Biochemist: The target is a META domain-containing protein from Tateyamaria: MIRQCILAAAIVAAAACKSTAAGSGYGGPDTVWRLTTIDGAPAQAKTTLTFPNPGRIAGRAPCNSYFGPLNGTFPRFDAPAIASTRRACPDRSLESRYFAALRAAKSATRNGDTLILSDGSGRQRAVFKRAE

The starting binder is a 90-residue minibinder: SKEKLREFIKLFDEYMNASEKNPSPEMDKKGKELIEKYKPFLKEKFGDGFDNVEWEPMKNEDGQEVIAPFFILPKYEEMEKKMEEYLKSD

Backbone model:
């Protein structure tokens, strides 16, 4: 009796901490997502993702600006054709991995101020925090 | 020649930096003329990566709108690899 009541109370408290994940999708056109993790490693340069219009992504990669079409709606993520400026870039490997992750992504998960893009196998390719 | 490719890379980088700091219709014209001047050489040597240039607005560090050339990445990335291999060949 007492153990079951304690477990239920703990579950309720944990559920209350998770309620911020209610599905508002990617946010509004002014919402900026800053890359924190790429393929399990910390992102070492400023990289952002935005959703300025339905069907479009845009942002800043480590050295270049980019945009492209976005097929589907949250939680489907499908960005097959990315266009980018091509400034010379000492950190080309990070930028290339970021664009590869965007192209490979198939779905998104959002938990409050955290956005996660995953590929078709369910592997997390990119993790973002909402920029403040 | 390798010298011509290095010349283009240098001039394009200088253009991108100058246009981003001082955007204007005159700078846009300079960028388009630069790309057109080198496009025949680049297409012949490295492929069609310049066929899909989209001139679109972006924001600079000061929040100003800058019109910049955007390239479709799967095709342009392949051209970049060819250019790197060419410069490193002896």

Where do they meet?

Structural biologist: Mainly along the target's loop from Ile82 to Ala88, with neighbouring strand and helix residues. The site mixes arginines with the aromatic Phe67 and Phe99. Every structure and binding outcome here is computed rather than measured.

Biochemist: What happens with E20R/L73F in the binder?

Structural biologist: It ranks far worse than the start, with no reliable pose. Glu20, in helix 1, pairs with target Arg87, which arginine would probably repel. Leu73, in a loop, nestles against target Ile82, Ser84, Arg86 and Phe99, where a ring may fit poorly.

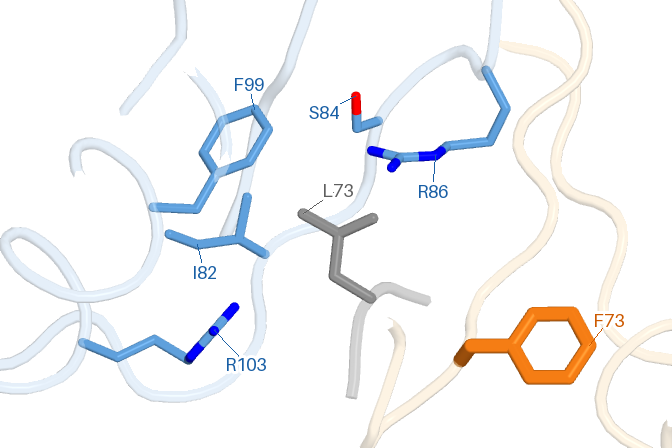
L73F overlaid on the earlier pose near Ile82, Arg86 and Phe99, with the old side chain gray, the new orange and target residues blue. In every panel, a dashed line is a polar contact in that particular model; the text counts only contacts that most of the models share.

Biochemist: And F12Y/F70G?

Structural biologist: Predicted affinity falls. Phe70, on strand 2, covers target Ser65 to Phe67 and Ala83 to Thr85, a surface glycine hardly reaches. That loss probably outweighs the gains, including a hydrogen bond from Tyr12 in helix 1 to the backbone of target Arg86.

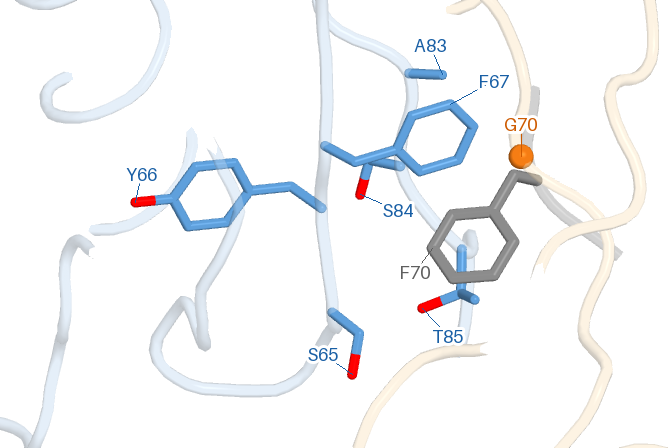
F70G with target Ser65 to Phe67 and Ala83 to Thr85.

Biochemist: What about F12Y/N17Y?

Structural biologist: It ranks about the same, so the start remains the working design. Tyr12 rests on target Arg86, which Phe12 only grazes, while Tyr17 gives up Asn17's hydrogen bond to target Arg87. These helix 1 effects may cancel.

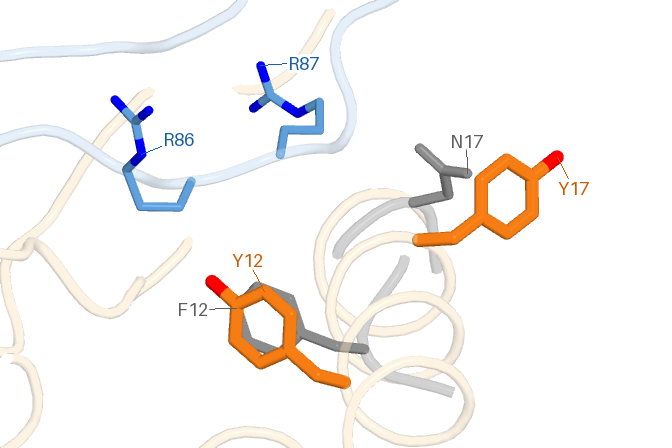
F12Y/N17Y with target Arg86 and Arg87.

Biochemist: D13N/F71K?

Structural biologist: Predicted affinity drops sharply, and the pose is uncertain. Asp13 only brushes target Ala88, but loop residue Phe71 bonds backbone to backbone with target Ser84 and lies against Arg86. Lysine would bring positive charge beside that arginine, a plausible cause.

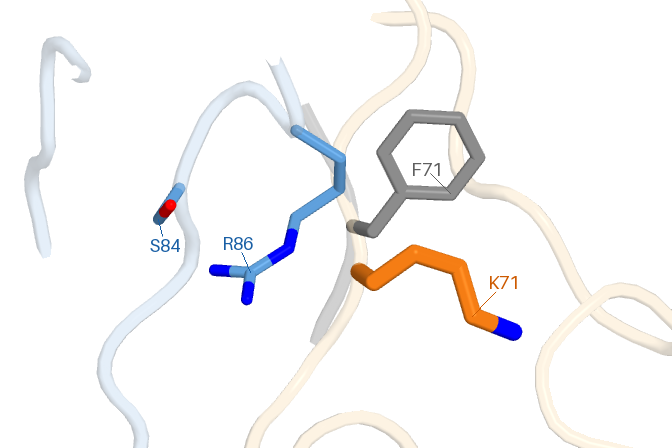
F71K with target Ser84 and Arg86.

Biochemist: How does P69T/F70Q fare?

Structural biologist: It ranks far worse, without a dependable pose. Pro69, on strand 2, only skims target Ser84 and Thr85, though it may shape the backbone. Polar glutamine is probably a poor substitute for Phe70's broad ring.

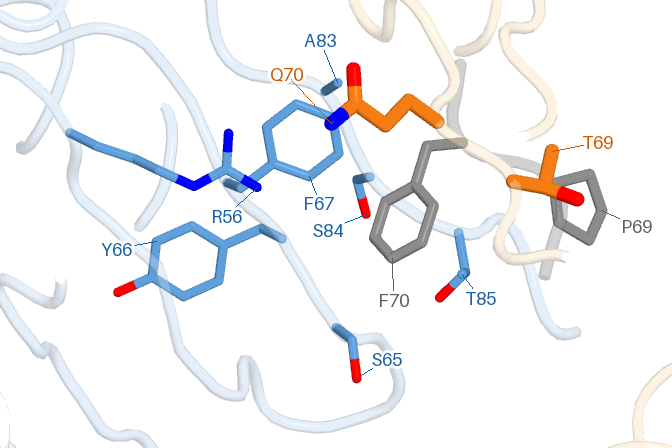
P69T/F70Q overlaid on the earlier pose near target Phe67, Ser84 and Thr85.

Biochemist: And E20K/L73M?

Structural biologist: Predicted affinity falls steeply. Lys20 replaces the salt bridge to target Arg87 with a like charge, and binder Met16 loses its hold on target Thr85 and Arg87. Met73 keeps Leu73's backbone hydrogen bond to target Ile82 but no longer packs against that residue.

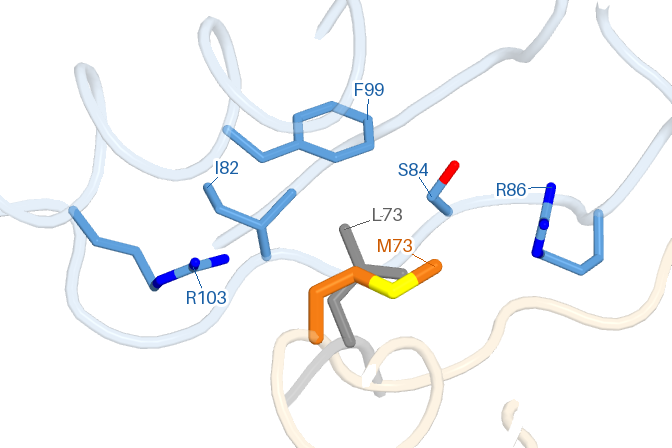
L73M with target Ile82, Ser84, Arg86 and Phe99.

Biochemist: What does N17D/E20W do?

Structural biologist: This mutant ranks far worse. Trp20 leans on target Arg87 but cannot pair with its charge, and Asp17, although acidic, makes no lasting contact. Helix 1 thus loses its polar links to Arg87, and its Met16 slips off target Thr85.

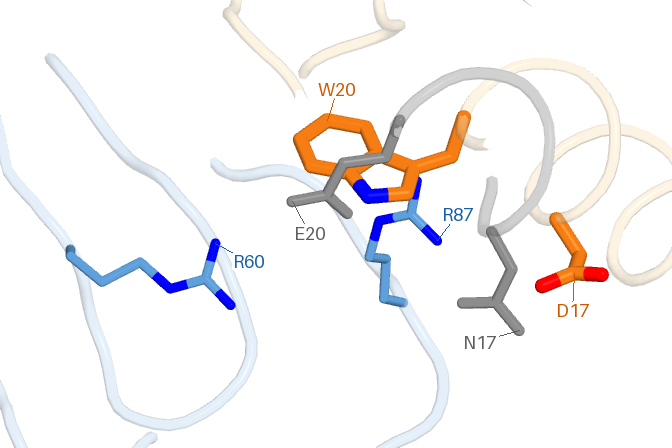
N17D/E20W with target Arg60 and Arg87.

Biochemist: M58A/E80Q?

Structural biologist: There is a large fall in predicted affinity. Alanine on strand 1 scarcely reaches target Ser65, where Met58 sits. Neutral glutamine in helix 3 cannot keep Glu80's salt bridge to target Arg86. Binder Met16 also loses its packing.

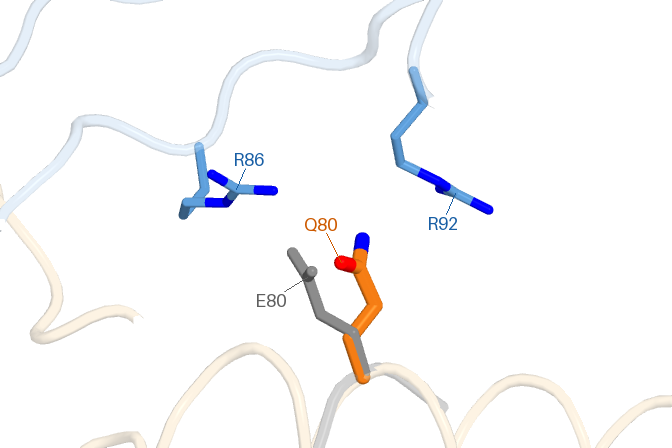
E80Q with target Arg86 and Arg92, the old binder overlaid on the new pose.

Biochemist: What about E56L/L73W?

Structural biologist: It ranks far worse. Leu56, on strand 1, touches target Phe67 as Glu56 does. Trp73 leaves target Ser84 and Arg86 for Ala100 and Arg103, and binder Glu77 loses its salt bridge to Arg103. The bulky ring may be crowding that pair.

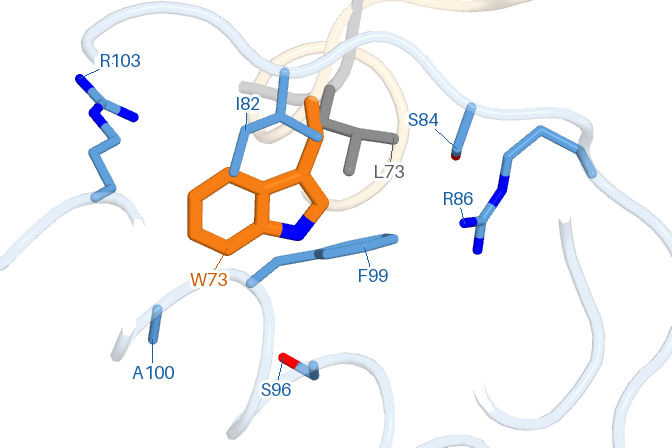
L73W with target Ile82, Phe99, Ala100 and Arg103.

Biochemist: And L73E/E77A?

Structural biologist: Predicted affinity falls a long way. Glu73 gains a salt bridge to target Arg86 but sheds leucine's packing, while Ala77 in helix 3 forfeits the bridge to target Arg103. The new charge pair apparently cannot repay those losses.

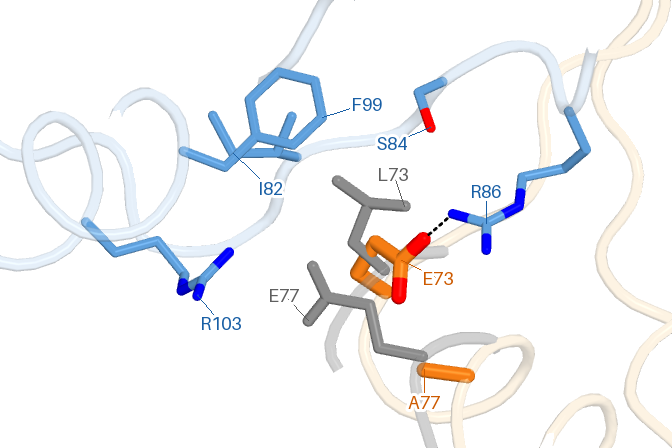
L73E/E77A with target Arg86, Phe99 and Arg103.

Biochemist: How about D13F/L73M?

Structural biologist: That ranks worse. Phe13 settles onto target Ala88, but further along helix 1, Met16 and Asn17 let go of target Thr85 and Arg87, respectively. Met73 again lacks the packing on target Ile82.

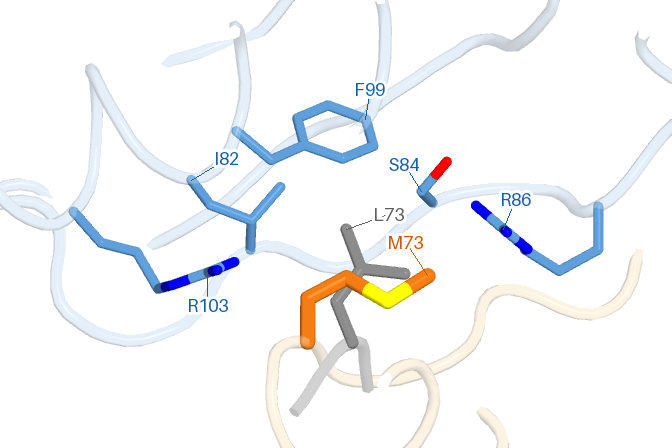
L73M with target Ile82, Arg86 and Phe99.

Biochemist: F8W/D13N?

Structural biologist: Predicted affinity rises, and this becomes the working design. Where Asp13 only brushes target Ala88, Asn13 packs against it and hydrogen-bonds to its backbone; unlike aspartate, an amide can donate such a bond. Binder Glu20 also gains a salt bridge to target Arg60. Position 8, in helix 1, has no stable target contact either way, but could contribute indirectly.

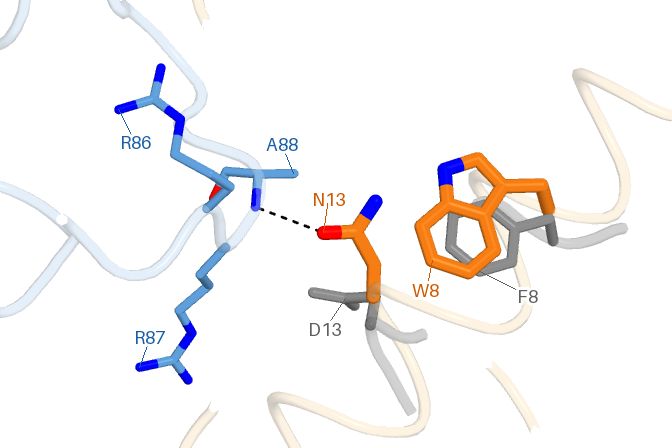
F8W/D13N with target Arg86, Arg87 and Ala88.

Biochemist: On that background, F71L/E80L?

Structural biologist: It ranks far worse, with no trustworthy pose. In the working design, Phe71 lies against target Arg86 and Glu80 bridges to Arg86 and Arg92. Leucine offers these arginines neither an aromatic face nor a charge, which may explain it.

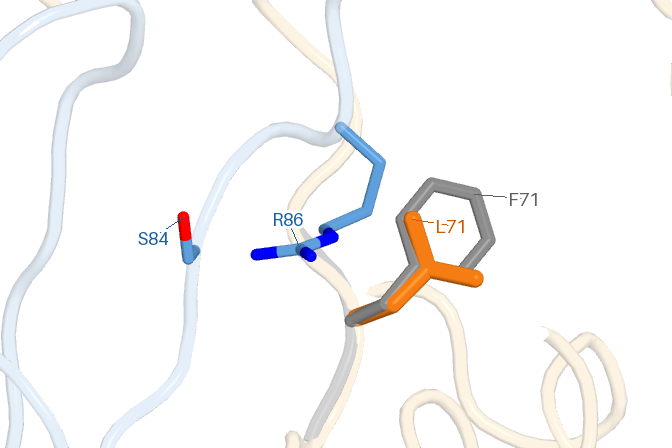
F71L overlaid on the earlier pose near target Ser84 and Arg86.

Biochemist: And I72V/L73M?

Structural biologist: Predicted affinity falls. The shorter Val72 only grazes target Ala83, which Ile72 packs against. Met73 keeps its backbone bond but packs only on target Arg86, so this binder loop seems to fit less snugly.

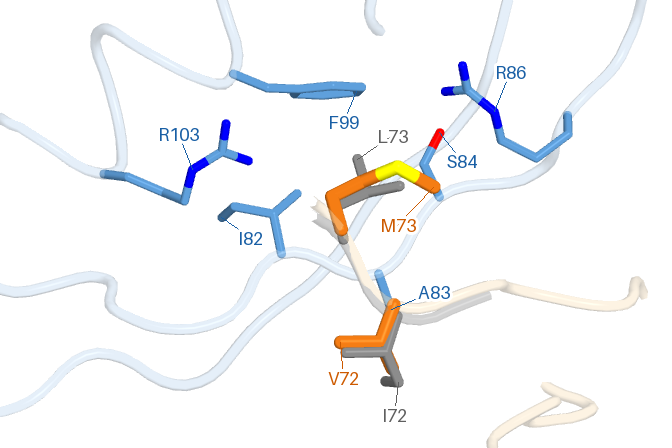
I72V/L73M with target Ile82, Ala83, Arg86 and Phe99.

Biochemist: What does F70E/F71V do?

Structural biologist: It ranks far worse, and no convincing pose emerges. Glutamate would put a charge on the uncharged target patch around Phe67 and Ala83, and valine would probably cover less of target Arg86 than Phe71 does.

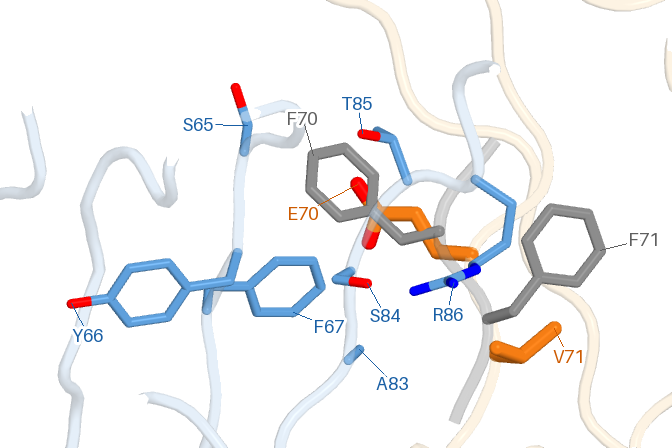
F70E/F71V with target Phe67, Ala83 and Arg86.

Biochemist: G49D/L73D?

Structural biologist: Predicted affinity drops heavily. Position 49, in a loop, has no persistent target contact before or after. Asp73 loses Leu73's packing and even the backbone bond to target Ile82, suggesting a short, charged side chain suits this largely hydrophobic spot poorly.

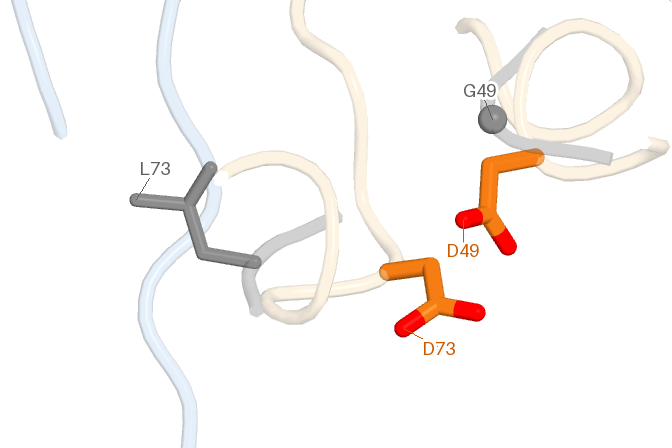
G49D/L73D, with the old binder overlaid on the new pose and no target residue near enough to draw.

Biochemist: How about F12I/P69D?

Structural biologist: The mutant ranks far worse and has no reliable pose. In the working design, Phe12 rests on target Arg86, while Pro69 only skims target Ser84 and Thr85. Those contacts hardly explain so large a fall; the binder's own fold may suffer.

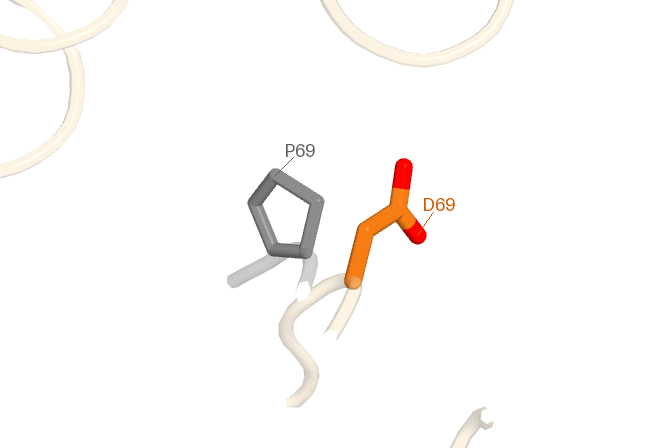
P69D overlaid on the earlier pose, with no target residue near enough to draw.

Biochemist: And E54I/A68L?

Structural biologist: It ranks better and becomes the working design. Ile54 on strand 1 packs against target Phe67, and Leu68 on strand 2 against target Thr85, where the old residues make only glancing contact. Binder Glu56 also gains a salt bridge to target Arg56. Added hydrophobic contact probably helps, though neither change can be credited alone.

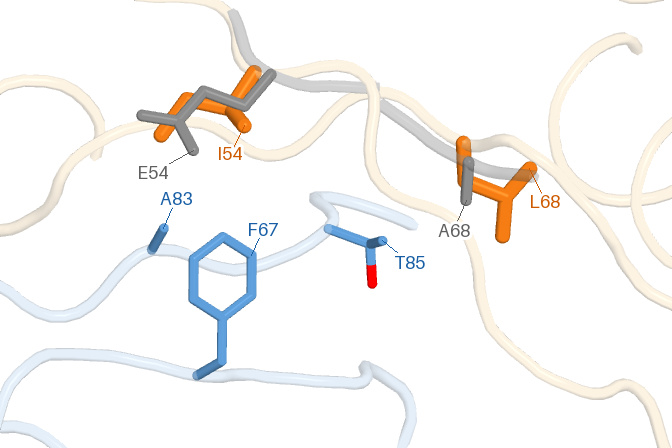
E54I/A68L with target Phe67, Ala83 and Thr85.

Biochemist: Which design is best overall?

Structural biologist: The one carrying F8W/D13N/E54I/A68L, which ranks better than the start and has a confidently predicted interface: SKEKLREWIKLFNEYMNASEKNPSPEMDKKGKELIEKYKPFLKEKFGDGFDNVIWEPMKNEDGQEVILPFFILPKYEEMEKKMEEYLKSD

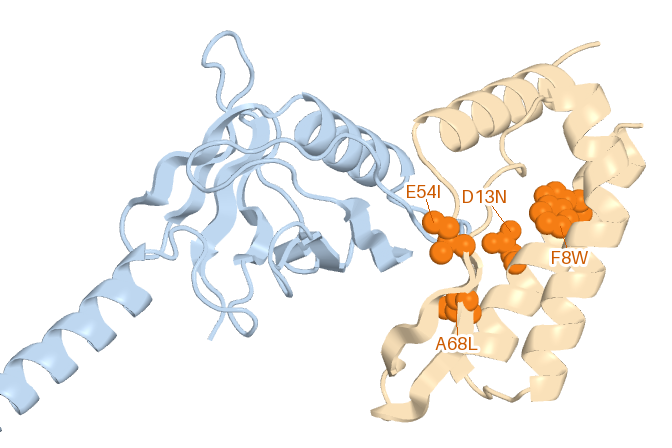
The final complex, target pale blue and binder pale orange, with side chains that differ from the start as orange spheres.

Biochemist: So what does this target want from a binder?

Structural biologist: Since changes come in pairs, the lessons for single positions are inferences. The predictions favor a hydrophobic centre, with aromatic Phe70 spanning the target's strand and loop, Phe71 against target Arg86, Ile72 on target Ala83, and Leu73 between target Ile82 and Phe99. The backbones of binder residues 71 and 73 hydrogen-bond to target Ser84 and Ile82. Alongside, they favor nonpolar Ile54 and Leu68 against target Phe67 and Thr85, and an amide at binder position 13 for the backbone of target Ala88.

Around this centre, they favor keeping acids opposite the target's arginines: binder Glu20 with Arg60 and Arg87, Glu56 with Arg56, Glu77 with Arg103, Glu80 with Arg86 and Arg92, and Glu84 with Arg92. They argue against positive charge at binder positions 20 and 71, removing the acids at 20, 77 and 80, giving up the rings at 70 and 71, and replacing Leu73 with an aromatic, an acid or even methionine.